The target is a bacterial AraC family helix-turn-helix regulatory protein from Gammaproteobacteria.

Target sequence: MPPYIDEITDLVRKQIAYLLHQGEPTIEQLAERLNYSRRTLQRRLTEAGTNFRKELNIVRYELAKSYLKDPRLQIVEIALLLGYAEHSPFTRAYKEWSGKTPQQAREEMNN

Starting nanobody, numbered sequentially: DVQLQASGGGSVQAGGSLRLSCVASQNVSSFFELGWYRQVPGSQRERVALIEGRRISYAGSVEGRFTISRDNAKNSIYLQMNNLKPEDSAVYYCRAISLRTYWGQGTQVTVSS

Modelled complex:
């Protein structure tokens, strides 16, 4: 029997990635795009063992790694592309996720 | 695309030990989350152990008996299972999370009393 891919989280992550192009997404915006009420979306995520904040952080981390490969993007610019108002919250989050600062991660990608 | 290959299952008597392995086709240090789940027929998969960044967590039923670890050089994660009980019998799956969720095919663990 093949492994089960979680369809709701796959859909949610794709929509979050889209919404980040327009600023920091809200759960209301995500629910609207998926044709759910907020309550229904929260329930479906809970049943999948996750929540909106976790899914947002997953997408932010993956996009951050992609953006860090481009040396022309300053760390503050990457933070803004990921929907942070300032670079400090991004630096703290990235360090929590990866164990290193965005600058350290960029330096390791170049070696 | 990410491929996960789980192995190390088998049959043991209660009180025994097994070590599960999961080899990824990509660098395991790059995933947001790595973990082990298990499933008995007719039930949903349940969390056994997770690595999320620097945090490790366990289901209460296995805490103190199971240890998850990661070997970045071998692109692998492991689940050391000690003091096994019949209720630990299940198919064990590794899981990796990046932009998508990836599952291994599973490895059967059978613990006889």
């Amino acid at each position: 029997m093949p492994p089960y891919i979680d369809e709701i989280t796959d859909l949610v992550r794709k929509q979050i990635a889209y919404l980040l192009h327009q600023g920091e997404p809200t759960i209301e915006q995500l629910a609207e795009r998926l044709n759910y009420s907020r309550r229904t979306l929260q329930r479906r995520l809970t049943e999948a063992g996750t929540n909106f904040r976790k899914e947002l952080n997953i997408v932010r981390y993956e996009l951050a790694k992609s953006y860090l490969k481009d040396p022309r993007l300053q760390i503050v610019e990457i933070a803004l592309l990921l929907g942070y108002a300032e670079h400090s919250p991004f630096t703290r989050a990235y360090k929590e996720w990866s164990g290193k600062t965005p600058q350290q991660a960029r330096e390791e990608m170049n070696n | 695309d990410v491929q996960l290959q789980a192995s190390g299952g088998g049959s043991v008597q209660a009180g025994g030990s097994l070590r599960l392995s999961c080899v990824a086709s990509q660098n395991v240090s790059s995933f947001f989350e790595l973990g082990w789940y298990r499933q008995v027929p007719g039930s949903q998969r349940e969390r056994v152990a997770l690595i999320e960044g620097r945090r490790i967590s366990y289901a209460g039923s296995v805490e103190g008996r199971f240890t998850i670890s990661r070997d970045n050089a071998k692109n692998s994660i492991y689940l050391q299972m000690n003091n096994l009980k019949p209720e630990d019998s299940a198919v064990y799956y590794c899981r990796a999370i990046s932009l998508r969720t990836y599952w291994g095919q599973g490895t059967q663990v059978t613990v006889s009393s």

All structures and effects of substitutions here were predicted by a model, not measured.

The first mutant was S30D in CDR1, where the binder's Ser30 made a backbone hydrogen bond to target Lys65. The complex was predicted to hold together about as tightly as the original. Asp30 made the same bond, which does not depend on the side chain, and the starting design stayed.

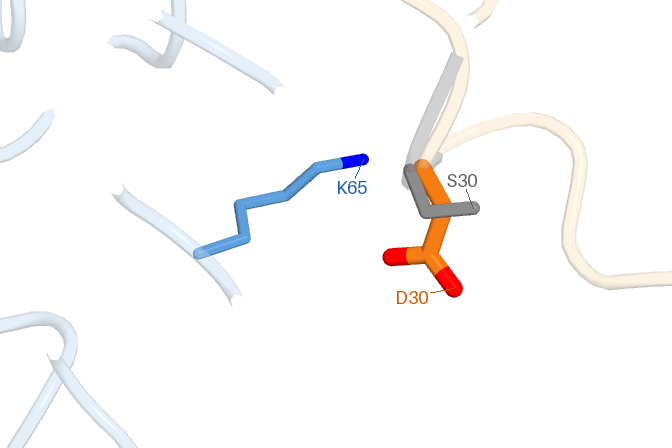
S30D beside target Lys65, with the old side chain gray, the new one orange and target residues blue. The close-ups each come from a single predicted structure, whose polar contacts are dashed; the text follows the consensus of the predictions, so the two can differ.

G53F replaced a CDR2 glycine that only grazed target Glu96 and Trp97. It left the predicted hold looser and was dropped. The model could not place this mutant reliably, so no contacts explain the loss.

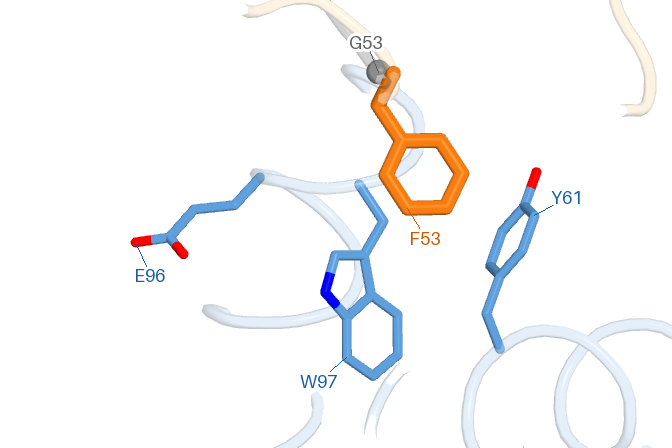
G53F with target Tyr61, Glu96 and Trp97.

S98R changed a CDR3 serine that rested against target Glu62. The mutant gained predicted affinity and became the best design so far. Arg98 lay against the same glutamate, and their opposite charges may have helped, although no salt bridge appeared.

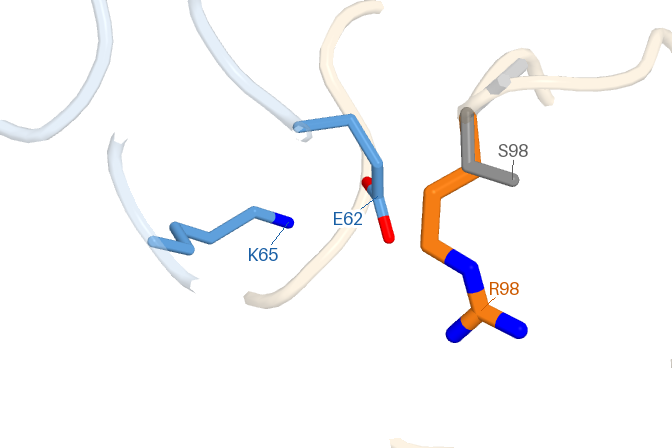
S98R with target Glu62 and Lys65.

R54D reversed the charge of a CDR2 arginine lying against target Gly99. This mutant was predicted to associate less readily and was set aside. Asp54 hardly reached Gly99, so its shorter length or its negative charge may have been a poor match.

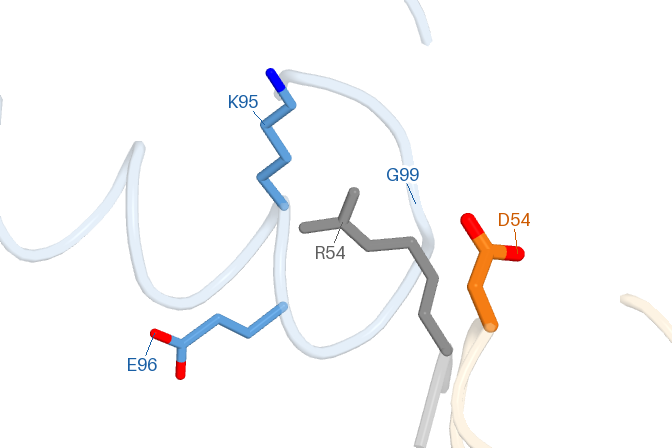
R54D with target Lys95, Glu96 and Gly99.

S30D/R54Q revisited the serine bonded to target Lys65 and the arginine against target Gly99. The modelled complex was tighter, and both substitutions were carried forward. Both contacts survived, while binder Arg100 gained a salt bridge to target Asp10 and binder Arg98 came near the like-charged target Lys65. Glutamine may offer reach that aspartate lacked, but it was never tried alone.

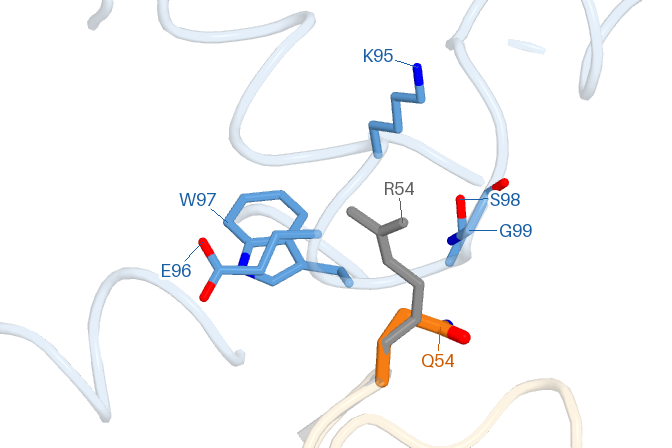
R54Q with target Lys95 through Gly99.

D30Y/G53I/R55Y/L99V spanned all three binder loops. Asp30 had bonded to target Lys65, Gly53 had skimmed target Glu96 and Trp97, and Arg55 had no consistent partner. Leu99 had touched target Val59 and Glu62, with a backbone hydrogen bond to Arg13. The predicted hold became far looser, and the set was discarded. Without a dependable pose, no single substitution can be blamed.

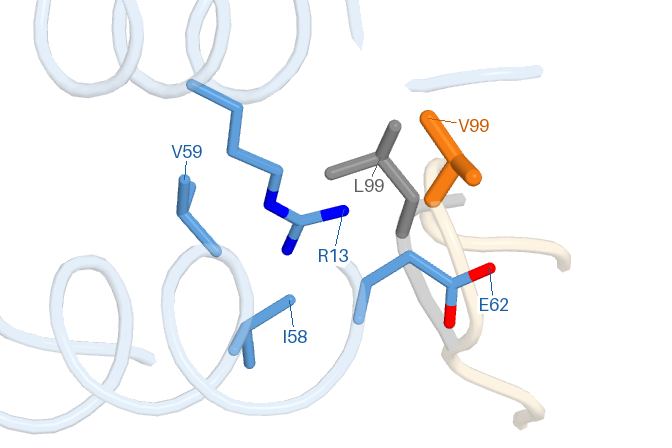
L99V with target Arg13, Ile58, Val59 and Glu62.

G53F was then tried on the updated binder, whose glycine still sat at the edge of target Glu96 and Trp97. The mutant lost a great deal of predicted affinity, so glycine stayed. Phe53 reached target Tyr61 and Trp97, but binder Phe32 lost Trp97 and binder Gln54 lost target Gly99. The ring may have displaced its neighbours in this background.

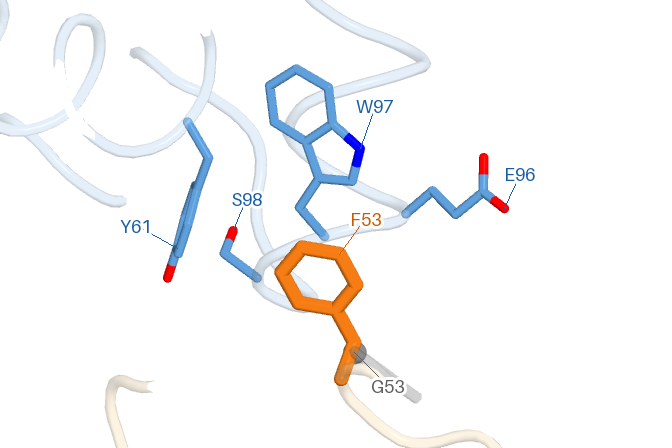
G53F with target Tyr61, Glu96, Trp97 and Ser98.

F32Q removed a CDR1 ring nestled among target Lys54, Asn57, Ile58, Tyr61 and Trp97. Association was predicted to be much poorer, and Phe32 was retained. Gln32 touched Ile58 and Tyr61 and hydrogen-bonded to the Ile58 backbone, and binder Glu52 gained a salt bridge to target Lys54. These polar gains apparently could not replace broad aromatic packing.

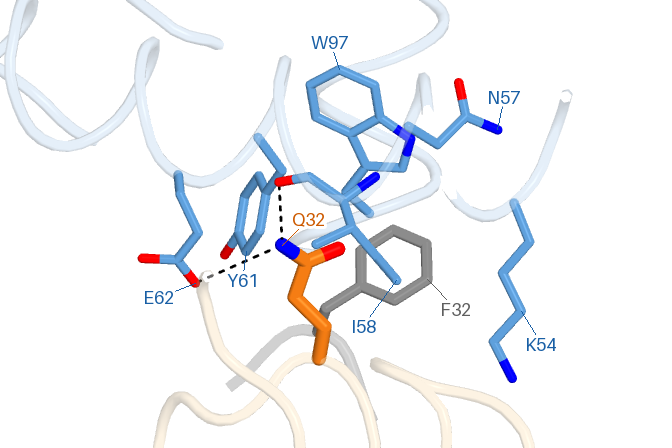
F32Q with target Lys54, Asn57, Ile58, Tyr61 and Trp97.

L99F enlarged the CDR3 leucine that sat against target Val59 and Glu62. The complex was computed to be tighter, making this the best design so far. Phe99 kept those contacts and the backbone bond to target Arg13, and also pressed against Arg13 and Lys14, probably covering the site more fully. Binder Gln54 gained a backbone-to-backbone hydrogen bond with target Glu96.

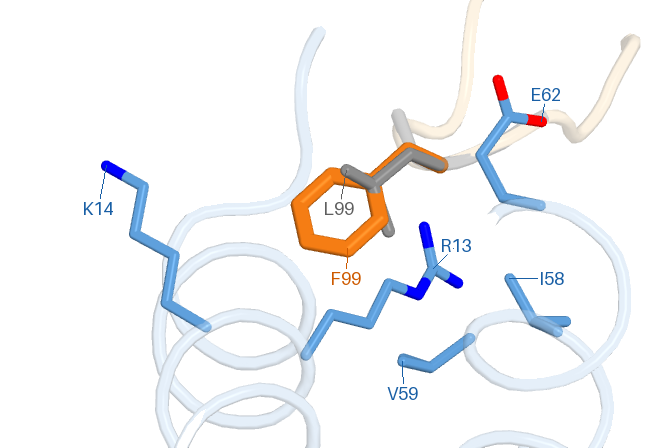
L99F with target Arg13, Lys14, Val59 and Glu62.

F31A/G53F/R95H/R100V changed four binder residues with little packing. Phe31 had brushed target Tyr61, Gly53 target Glu96 and Trp97, and Arg100 target Ile5, Asp10 and Arg13, while Arg95 in CDR3 sat near the positive target Lys54. The predicted hold tightened, and all four were kept.

Phe53 settled against target Tyr61 and Trp97, Ala31 and Val100 made only glancing contact, and His95 had no steady partner. Binder Asp30 gained a salt bridge to target Lys65 and a backbone bond to Tyr61, and framework Tyr93 met target Pro3. Binder Phe32 again lost target Trp97, and Gln54 lost its grip on target Glu96 and Gly99, so such losses cannot fully explain the earlier G53F result. Ala31 may have made room for the ring and His95 may have eased repulsion, but neither was isolated.

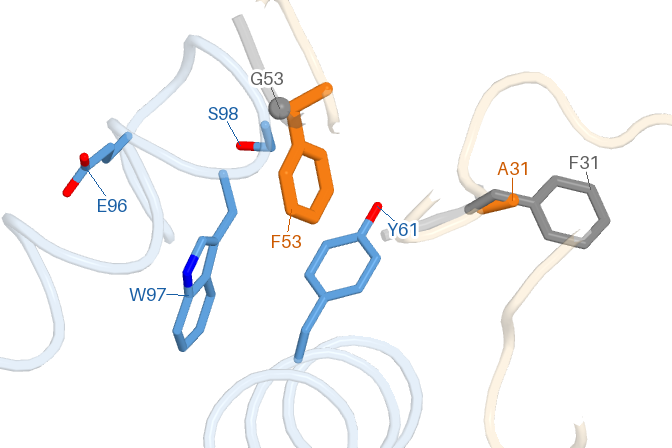
G53F and F31A with target Tyr61, Glu96, Trp97 and Ser98.

F53P replaced the binder's new ring against target Tyr61 and Trp97. The mutant lost predicted affinity and was not kept. Pro53 retained only Trp97, suggesting that reaching Tyr61 now mattered.

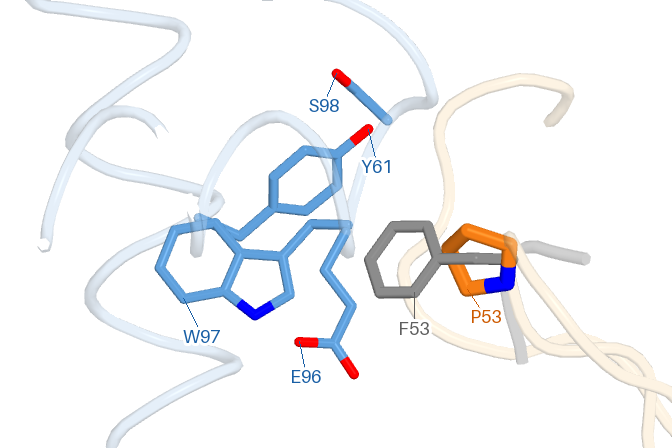
F53P with target Tyr61, Glu96, Trp97 and Ser98.

E33Y/F53L/F99S/V100F came next. In the binder, Glu33 had formed a salt bridge to target Lys54, Phe53 had met target Tyr61 and Trp97, Phe99 had filled its site around target Val59, and Val100 had grazed target Arg13. The mutant was expected to associate far less readily and was rejected. It had no reliable pose, plausibly because several anchors changed at once.

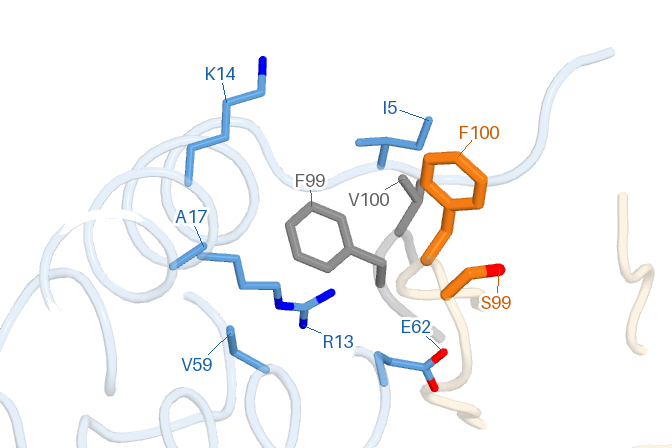
F99S and V100F with target Ile5, Arg13, Lys14, Ala17, Val59 and Glu62.

F99S alone removed the binder ring that contacted target Arg13, Lys14, Ala17, Val59 and Glu62. The modelled complex was less tight than that of the best design so far, so Phe99 stayed. Ser99 only brushed Arg13 and Glu62 and lost the backbone bond, presumably being too small to seat the loop. The drop was smaller than the preceding one, suggesting that the other substitutions there added to the damage.

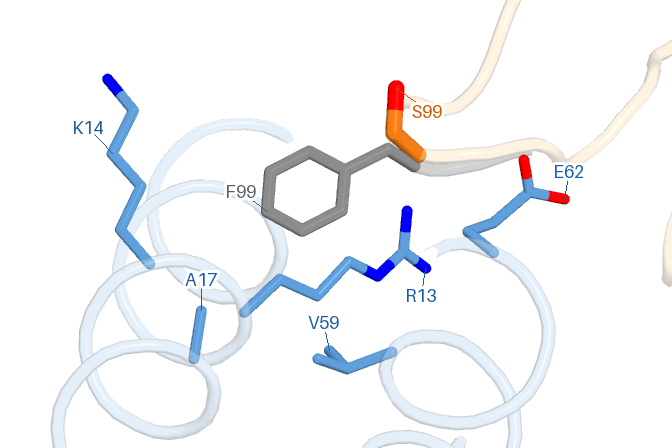
F99S with target Arg13, Lys14, Ala17, Val59 and Glu62.

F32G/I97P altered two binder residues that leaned on target Ile58, with Phe32 also covering target Lys54, Asn57 and Tyr61. The computed hold was far looser, and neither was kept. No trustworthy pose emerged. Losing the ring fits the F32Q result, though proline may also have distorted CDR3.

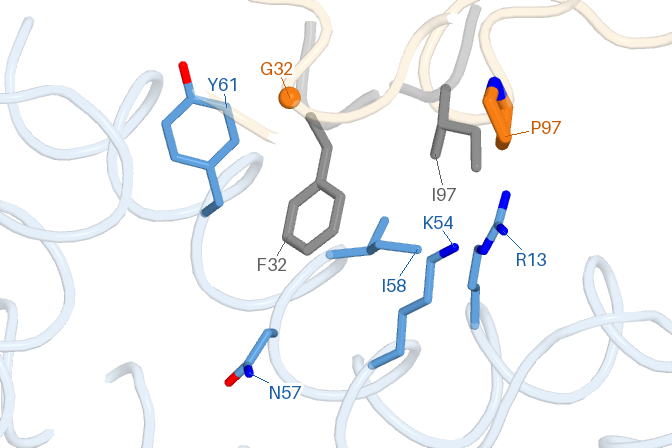
F32G/I97P laid onto the earlier design's pose, with target Arg13, Lys54, Asn57, Ile58 and Tyr61.

F53Y/F99L exchanged the binder rings facing target Tyr61 and Trp97 and the site around target Val59. Predicted affinity fell sharply, and both phenylalanines stayed. Tyr53 kept Trp97 and hydrogen-bonded to target Asn57 but left Tyr61, while Leu99 gave up packing against target Arg13, Lys14 and Ala17. The combined losses seem to have outweighed the new hydrogen bonds, including one from binder Gln54 to the target Trp97 backbone.

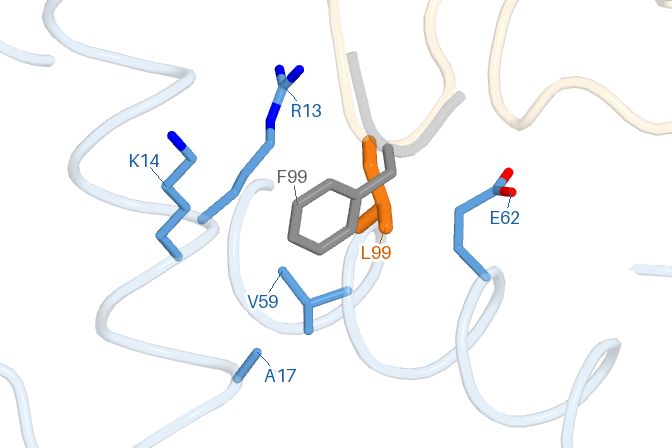
F99L with target Arg13, Lys14, Ala17, Val59 and Glu62.

F53W enlarged the CDR2 ring that touched target Tyr61 and Trp97. The mutant was predicted to associate less readily and was dropped. Trp53 held only Trp97, and binder Tyr93 lost target Pro3, so the extra bulk may have shifted the nanobody.

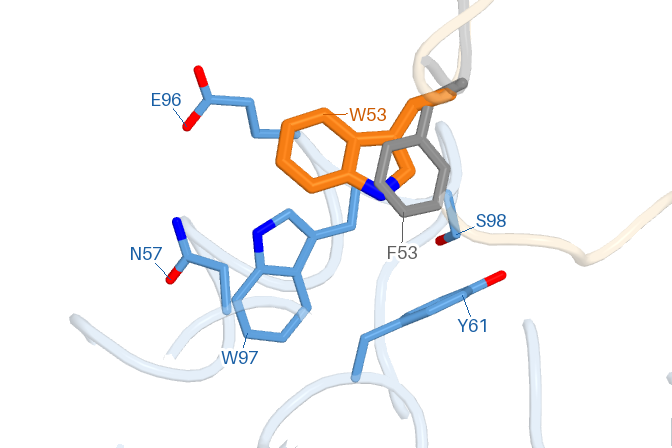
F53W with target Asn57, Tyr61, Glu96, Trp97 and Ser98.

D30N/Q54T/R55N/F99Y changed the binder's salt bridge partner for target Lys65, two CDR2 residues skimming target Glu96, and the ring over target Val59. The complex was predicted to be far weaker, and the set was discarded. Asn30 kept its backbone bonds but lost the salt bridge, and Thr54 and Asn55 had no lasting contacts. Tyr99 added a hydrogen bond to the target Arg13 backbone but packed only against Val59 and Glu62. Lost charge pairing and lost packing could both have contributed.

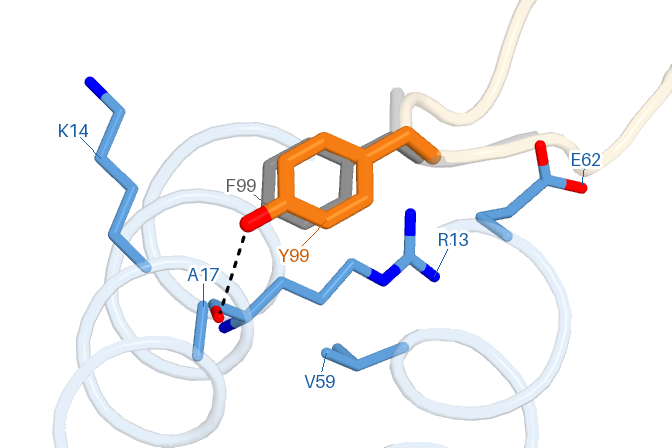
F99Y with target Arg13, Lys14, Ala17, Val59 and Glu62.

The best design overall was S30D/F31A/G53F/R54Q/R95H/S98R/L99F/R100V, with a confidently modelled interface and far better predicted binding than the start.

Final sequence: DVQLQASGGGSVQAGGSLRLSCVASQNVSDAFELGWYRQVPGSQRERVALIEFQRISYAGSVEGRFTISRDNAKNSIYLQMNNLKPEDSAVYYCHAIRFVTYWGQGTQVTVSS

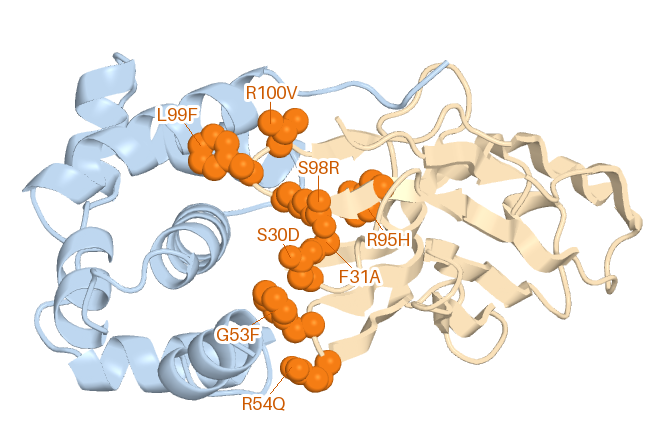
The whole final complex, with the target pale blue, the binder pale orange and side chains that differ from the start as orange spheres.

For this target, the predictions favor a binder built around phenylalanines. Phe32 covers the target helix from Lys54 to Tyr61, Phe99 spans target Arg13, Lys14, Ala17, Val59 and Glu62, and Phe53 meets target Tyr61 and Trp97. Phe53 depends on its surroundings: it beat proline and tryptophan once Ala31, His95 and Val100 were present, but was worse than glycine without them.

Around those rings, the favored design has acidic Asp30 and Glu33 facing target Lys65 and Lys54, hydrophobic Ile97 on target Ile58, and arginine at binder position 98. Binder Thr101 hydrogen-bonds to target Arg13, and framework Arg45, Tyr93 and Trp103 gather around target Pro3, though none of these four was varied. The predictions argue against small or polar replacements at binder positions 32 and 99, against aspartate at binder position 54, and against trading broad ring packing for extra hydrogen bonds.